# Side-chain replacements in a minibinder against the Buchnera aphidicola ribonuclease P protein component

This site on the ribonuclease P protein component of Buchnera aphidicola posed a problem of mixed chemistry. Exposed aliphatic and aromatic side chains lay beside backbone groups available for hydrogen bonding and a charged arginine, so a binder had to cover greasy surface without stranding polar atoms.

Target sequence: MIKYSLNKNFRLLTSRQYKFVLKNSYKVQFNEIIILGRVNNFNYPRLGISISKQNVRNSVERNYIKRLVREFFRVHKNNLLLMDYVVIVKKKIFRYKNRIFLNKLKYLWSRYFFNLKN

The 70-residue minibinder faced the site with two helices.

Starting sequence: MKSKAQKAKDRAENEKEAAPYRKKAGVLQQKLVALANAGDDSPAQKKKIRETRKKFQAVLKKYFAVEAKI

In silico complex, binder last:
């Protein structure tokens, strides 16, 4: 049984929480991927994902991209700065191999790591 | 205006400048986690958390000002 409190604690759930980050945040960008970050008041990072139907029309593909982003976040969250993050995907990436997308994520998210390892 | 080689040199200098701020931000973040995990709800502990978070935000502002050049 999956508890909503465990999953929901690390997720931005409301439009107000997303707007908090969108209004005033640090920004890193590489091609179609933007990662916004804003310092929060928690002792853990939180994640929001924004993929518009206009940029990725296929819902299976959108959910797949969200899964990759969430998996990356889970693996690295203990090395992330204490921020609320919003990952924005602006272009169609349906033809990417997982490795290419994950390398772009690593490149961008590493700017929010407090401990860099090569 | 700038060559590819000069842009690479500028990036390396900016990353070198950013490294101390990233390290200091990491130290302050670990302190915040430790204070939160102590389970102390006293006003003194809450004040210490607030003060440490203000330092964390100030260091991050400097860090990302340098990072924006990269």
């Amino acid at each position: 049984m999956i508890k909503y409190s465990l999953n929901k604690n690390f997720r931005l759930l409301t439009s107000r929480q997303y707007k908090f980050v969108l209004k005033n945040s640090y920004k890193v960008q590489f091609n179609e991927i933007i990662i916004l970050g804003r310092v929060n008041n928690f002792n853990y990072p939180r994640l929001g994902i924004s993929i518009s139907k206009q940029n990725v029309r296929n819902s299976v593909e959108r959910n797949y991209i969200k899964r990759l982003v969430r998996e990356f976040f889970r693996v690295h969250k203990n090395n992330l700065l204490l921020m609320d993050y919003v990952v924005i995907v602006k272009k169609k990436i349906f033809r990417y191999k997982n490795r290419i997308f994950l390398n772009k994520l690593k490149y961008l998210w590493s700017r929010y790591f407090f401990n860099l390892k090569n | 205006m700038k060559s590819k080689a000069q842009k690479a040199k500028d990036r390396a200098e900016n990353e070198k400048e950013a490294a101390p701020y990233r390290k200091k931000a990491g130290v302050l973040q670990q302190k915040l986690v430790a204070l939160a995990n102590a389970g102390d709800d006293s006003p003194a502990q809450k004040k210490k958390i607030r003060e440490t978070r203000k330092k964390f935000q100030a260091v991050l502002k400097k860090y990302f000002a340098v990072e924006a050049k990269i």

Nothing was tested in an assay; all structures and effects on binding were model predictions. Each variant was made from, and compared with, the best design so far, called the incumbent. Target residues are labelled as such below, and all others belong to the binder.

## 1. Q29N/L60V

Q29, in helix 1, hydrogen-bonded to the backbone of target L80 and L82 and lay against target L81, L82 and F114. L60, in helix 2, touched target L81. The variant outperformed the start in silico and became the incumbent. N29 kept the bond to target L82, V60 met target Y26, and V33 gained contact with target L82, although K61 and F64 lost contacts. Shorter side chains may have seated the helices better, but neither replacement was tested alone.

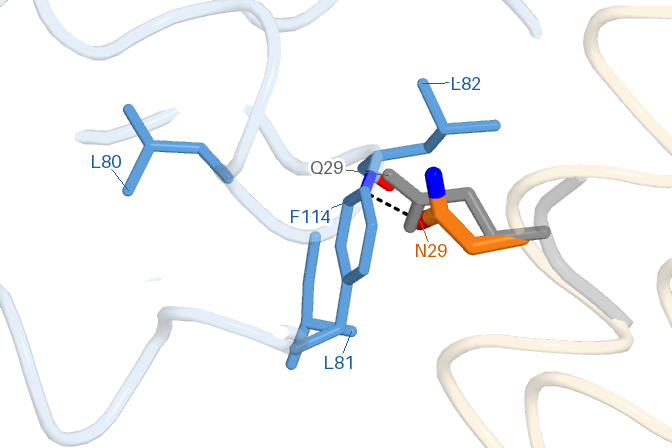
Q29N, with the old side chain in gray, the new in orange, and target L80, L81, L82 and F114 in blue. Dashes in these pictures mark polar contacts in a single prediction; the text counts only contacts that most of the models share.

## 2. V60A/E67K

In helix 2, V60 rested on target Y26 and E67 formed a salt bridge with target R111. This pair underperformed in silico and was dropped. A60 only grazed target Y26 and M83, and K67 scarcely reached target R111. Lost nonpolar contact, charge reversal or both could have been responsible.

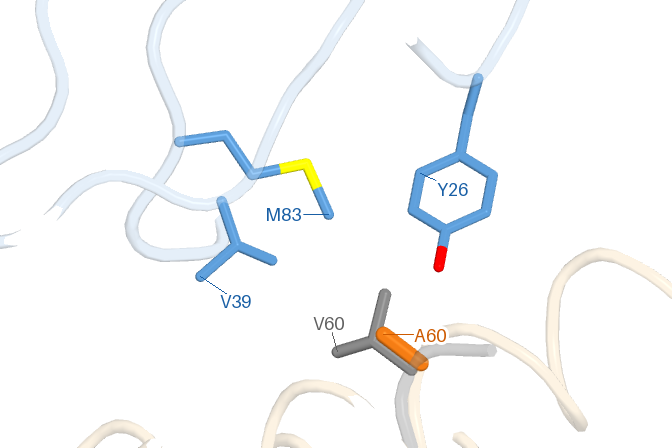
V60A beside target Y26, V39 and M83.

## 3. R22M

R22, in helix 1, hydrogen-bonded to the backbone of target S110 and F113 and lay along target F114 and L116. In silico the variant was about level with the incumbent, which stayed. M22 nestled against target L81, F113 and F114, so hydrophobic contact plausibly compensated for the lost bonds.

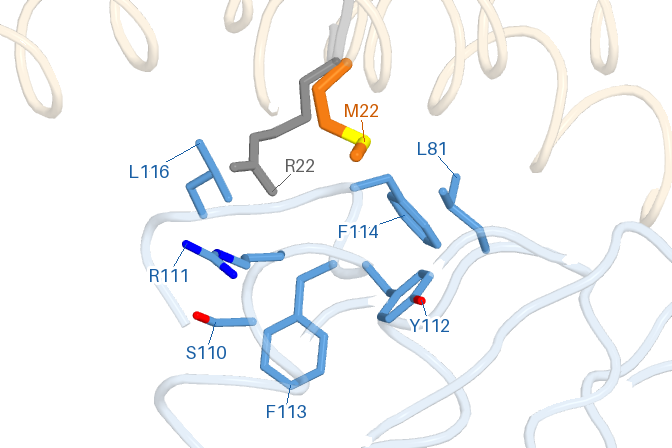
R22M among target L81, S110, F113, F114 and L116.

## 4. R22M/N29L

R22 bonded to the target backbone at S110 and F113, and N29 to that of target L82. Replacing both gave a variant that underperformed in silico. M22 made its previous contacts, while L29 touched target L81, L82 and F114 without a hydrogen bond. Because R22M alone was neutral, losing the amide at position 29 was the likelier cause.

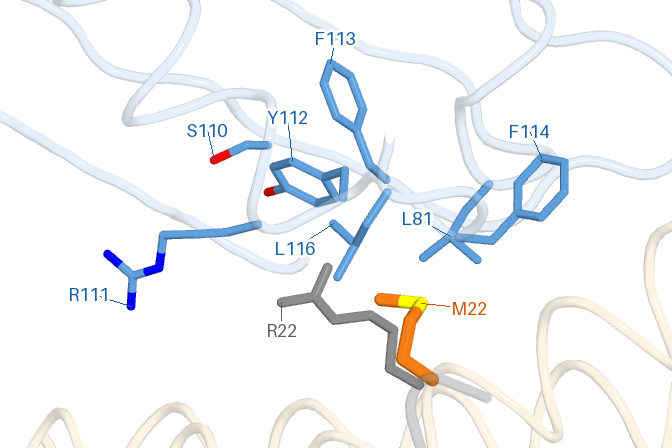
R22M with target L81, S110, F113 and F114 nearby.

## 5. R22G/V33L

R22 engaged target S110, F113, F114 and L116, while V33, further along helix 1, touched target L82. The variant underperformed in silico. G22 made no lasting contact; L33 reached target N43 and L82, but N37 lost its bond to target N43. Glycine, which offers no side chain and tends to destabilize helices, was a plausible cause, though the bulkier leucine could have contributed.

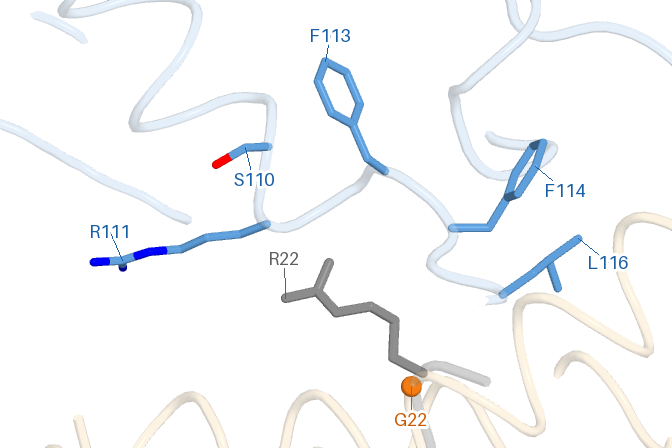
R22G opposite target S110, F113, F114 and L116.

## 6. R53S/Y63E

From helix 2, R53 hydrogen-bonded to the backbone of target N40, N41 and F42, and Y63 to that of target R111. The variant underperformed by a wide margin in silico. The binder could not be placed reliably, leaving its new contacts unknown. Serine probably lacked the reach of arginine, and glutamate normally cannot donate a hydrogen bond as tyrosine does.

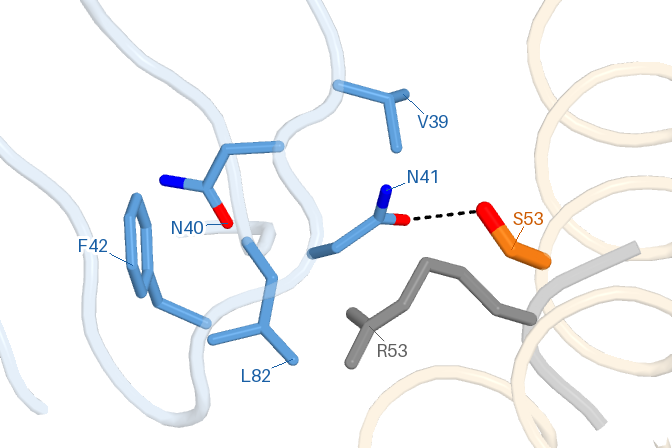
R53S near target N40, N41 and F42.

## 7. R53W/F64S

R53 bonded to the target's N40–F42 loop, and F64, also in helix 2, sat against target Y26 and Y112. In silico, this combination underperformed severely, and no dependable arrangement of the complex emerged. It presumably removed a polar anchor and an aromatic contact at once, and their costs could not be separated.

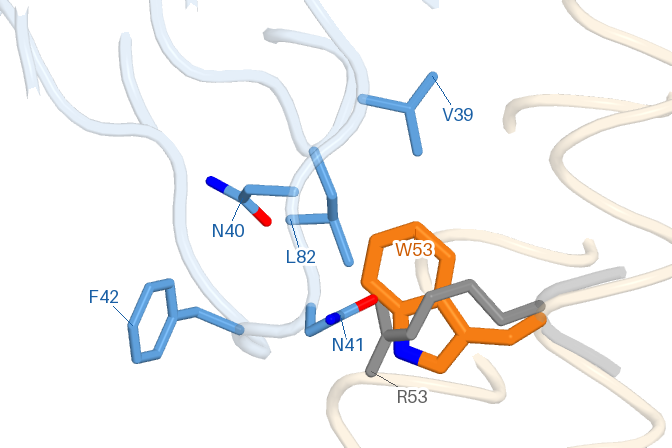
R53W alongside target V39, N40, N41, F42 and L82.

## 8. R22W

R22 combined backbone bonds to target S110 and F113 with contact to target F114 and L116. Tryptophan greatly underperformed it in silico. W22 retained only target F114. Unlike flexible methionine, the rigid ring apparently could not find enough nonpolar contact to offset the lost bonds.

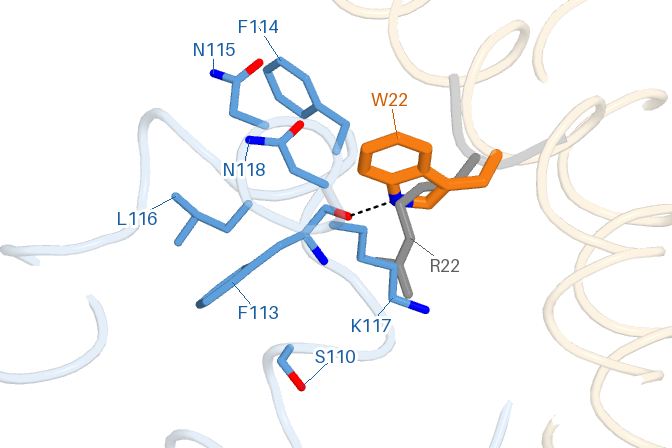
R22W beside target S110, F113, F114 and L116.

## 9. K7R/N37D

In helix 1, K7 had no persistent partner and N37 hydrogen-bonded to target N43. The variant roughly matched the incumbent in silico and was not kept. R7 remained unengaged and D37 preserved the bond, consistent with either an amide or a carboxylate serving there.

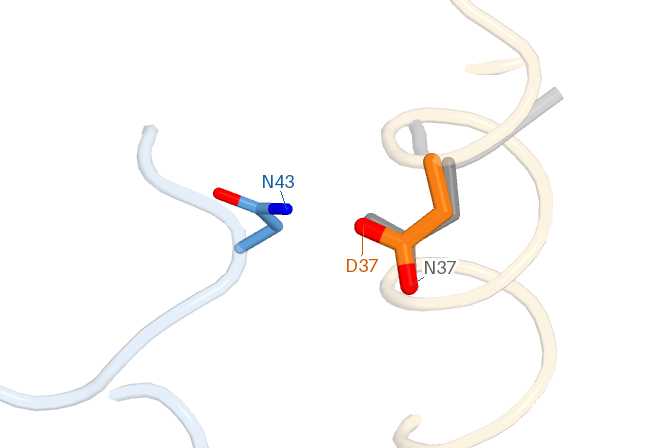
N37D next to target N43.

## 10. E67V

E67 lay against target R111 and formed a salt bridge with it. The valine variant outperformed the incumbent in silico and took its place. V67 still touched target R111, without the charge pairing. Nonpolar contact with the arginine may have been worth more than a salt bridge that had to compete with water.

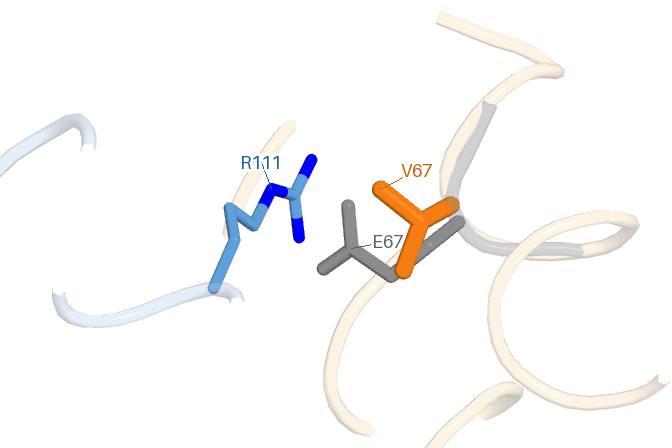
E67V facing target R111.

## 11. N29Y/F56V

N29 bonded to the backbone of target L82, and F56, in helix 2, covered target V39, L81 and L82. The pair underperformed heavily in silico, with no trustworthy placement of the binder. Crowding by tyrosine or a gap left by valine could each have disrupted the region around target L82.

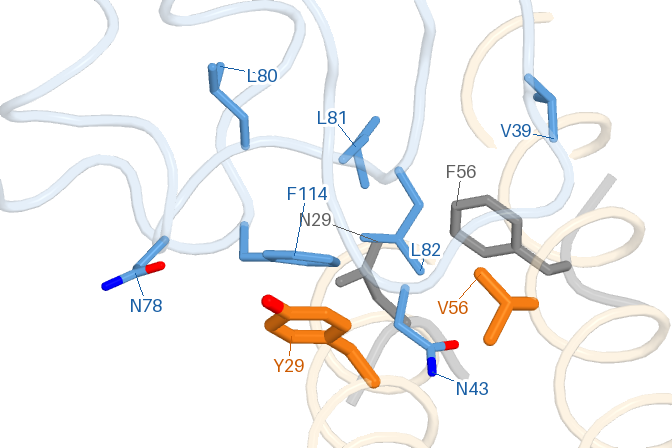
N29Y/F56V around target V39, L81, L82 and F114.

## 12. F64K

F64 lay against the rings of target Y26 and Y112. This single replacement sharply underperformed in silico. K64 kept target Y26 and bonded to the backbone of target R111, but lost target Y112. The new bond seemed a poor exchange for aromatic contact, particularly with a positive charge introduced near the target's arginine.

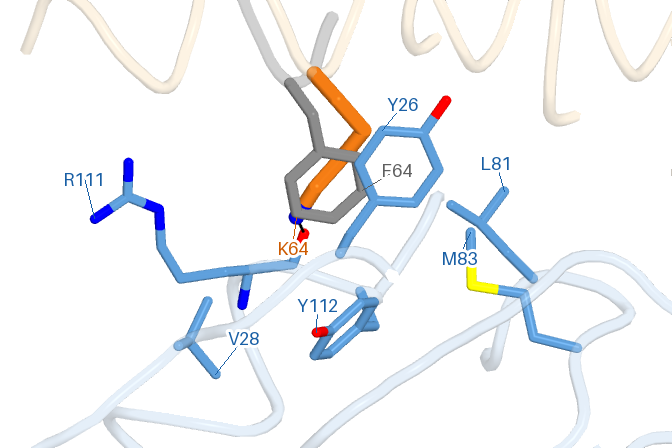
F64K among target Y26, M83, R111 and Y112.

## 13. I70L

I70, in the binder's terminal loop, only brushed target R111. Performance in silico was essentially unchanged, and the incumbent stayed. L70 was equally peripheral, which probably explained why the shape of the side chain mattered little.

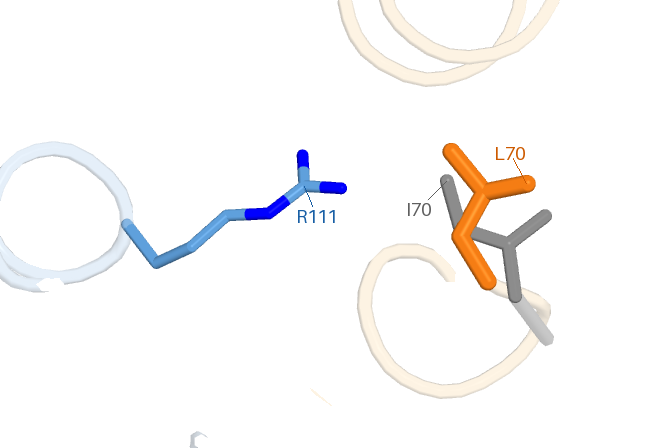
I70L near target R111.

## 14. Q30N/V67Q

Q30, in helix 1, touched target F114, and V67 touched target R111. Together the replacements underperformed in silico. The shorter N30 hardly reached target F114, while Q67 maintained contact with target R111. Either the reduced reach or the return of a polar side chain to position 67 might have accounted for the decline.

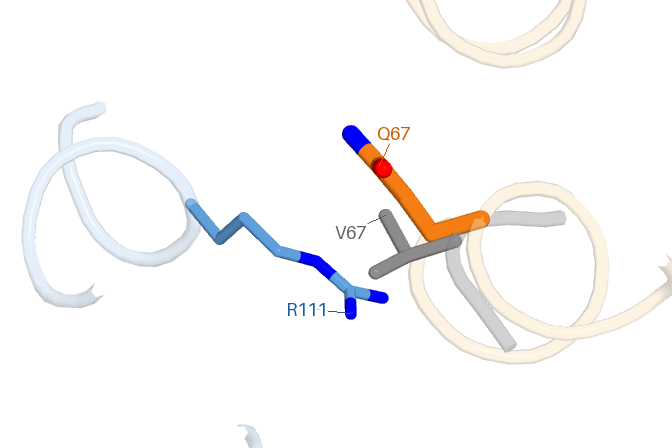
V67Q beside target R111.

## 15. Q30F/A36S

Along helix 1, Q30 met target F114 and A36 met target N43. The result in silico was comparable to the incumbent, which was retained. S36 preserved its contact, whereas the binder's F30 had no stable partner. Contact from position 30 to target F114 therefore appeared dispensable, at least in this combination.

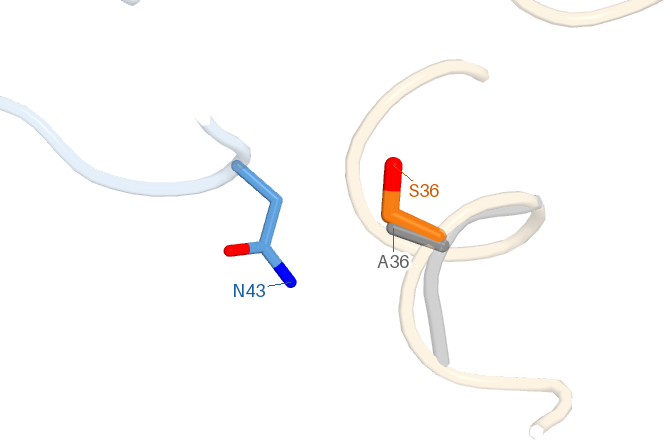
A36S adjacent to target N43.

## 16. K7R/Q57V

K7 made no sustained contact, and Q57, in helix 2, leaned on target V39. This variant outperformed the incumbent in silico, and both replacements were carried forward. R7 skimmed target F30, and V57 stayed against target V39. Matching one nonpolar side chain to another was the likelier benefit, since K7R had appeared in a neutral pair, but Q57V was never isolated.

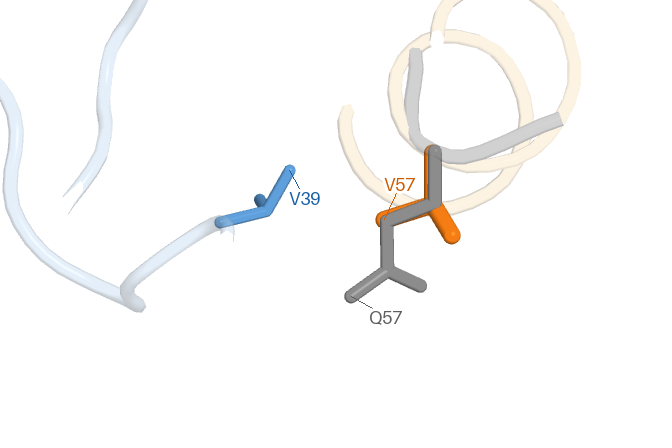
Q57V opposite target V39.

## 17. N14Y/Q30N

In helix 1, N14 hydrogen-bonded to target R111 and Q30 touched target F114. In silico the variant underperformed. Y14 found no steady partner, N30 made only marginal contact, and R11 lost its bonds to target Y107 and S110. Disruption of this polar network was a reasonable explanation, although Q30N had also featured in variant 14 and could not be excluded.

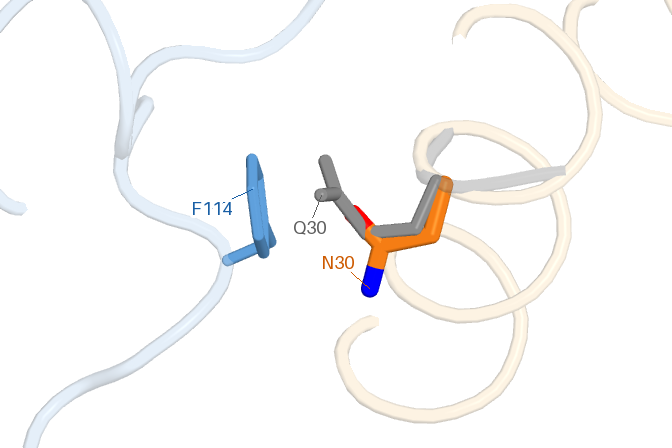
Q30N next to target F114.

## 18. R11V/N29I

R11, in helix 1, bonded to target S110 and the backbone of target Y107, and lay against target R111 despite their like charges. N29 bonded to the backbone of target L82. The double replacement underperformed in silico. V11 disengaged, N14 lost its bond to target R111, and I29 kept only nonpolar contacts. Neither new side chain could hydrogen-bond, which probably underlay the loss.

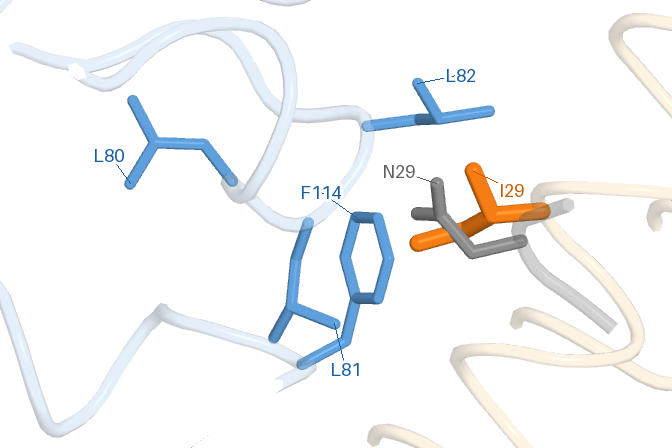
N29I among target L80, L81, L82 and F114.

## 19. R11F/F64V

R11 engaged target Y107, S110 and R111, while F64 spanned target Y26 and Y112. The variant underperformed drastically in silico. F11 lay against target Y107 and R111 without hydrogen bonds, V64 reached only target Y26, and V60 shifted from target Y26 to target V39. Losing target Y112 echoed F64K, although R11F may have shared the blame.

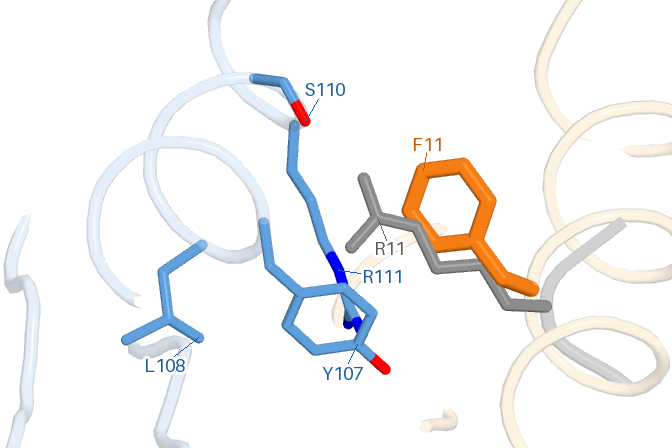
R11F beside target Y107, L108, S110 and R111.

## The resulting design and the target's preferences

The best design was variant 16, which carried K7R/Q29N/Q57V/L60V/E67V. It far outperformed the start in silico, and its interface was predicted with confidence.

Final sequence: MKSKAQRAKDRAENEKEAAPYRKKAGVLNQKLVALANAGDDSPAQKKKIRETRKKFVAVVKKYFAVVAKI

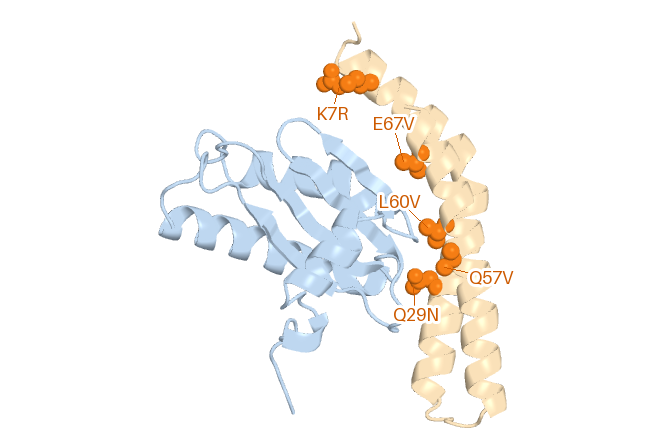
The final complex, with the target in pale blue, the binder in pale orange and side chains differing from the start as orange spheres.

The predictions favored a nonpolar face on helix 2, with aromatic F56 over target V39, L81 and L82, and F64 against target Y26 and Y112. The case for F64 was the clearer, resting on a single replacement. Compact valines were preferred at positions 57, 60 and 67, facing target V39, Y26 and R111, respectively, though only V67 was tested alone.

Around this face, the predictions favored hydrogen-bond donors able to reach the target backbone: a short amide at position 29 for target L82, and arginines at 53 for target N40–F42 and at 11 for target Y107. Y63 and N14 added bonds to target R111. These preferences were inferred from paired replacements. Position 22 suited a long, flexible arginine or methionine against target F114; its backbone bonds appeared optional and were absent from the final model.

The predictions disfavored tryptophan at 22, small or charged residues at 64, hydrophobic residues at 29, and combinations that stripped away backbone hydrogen bonds. Charge pairing alone was a poor guide, since valine outperformed a salt-bridging glutamate beside target R111.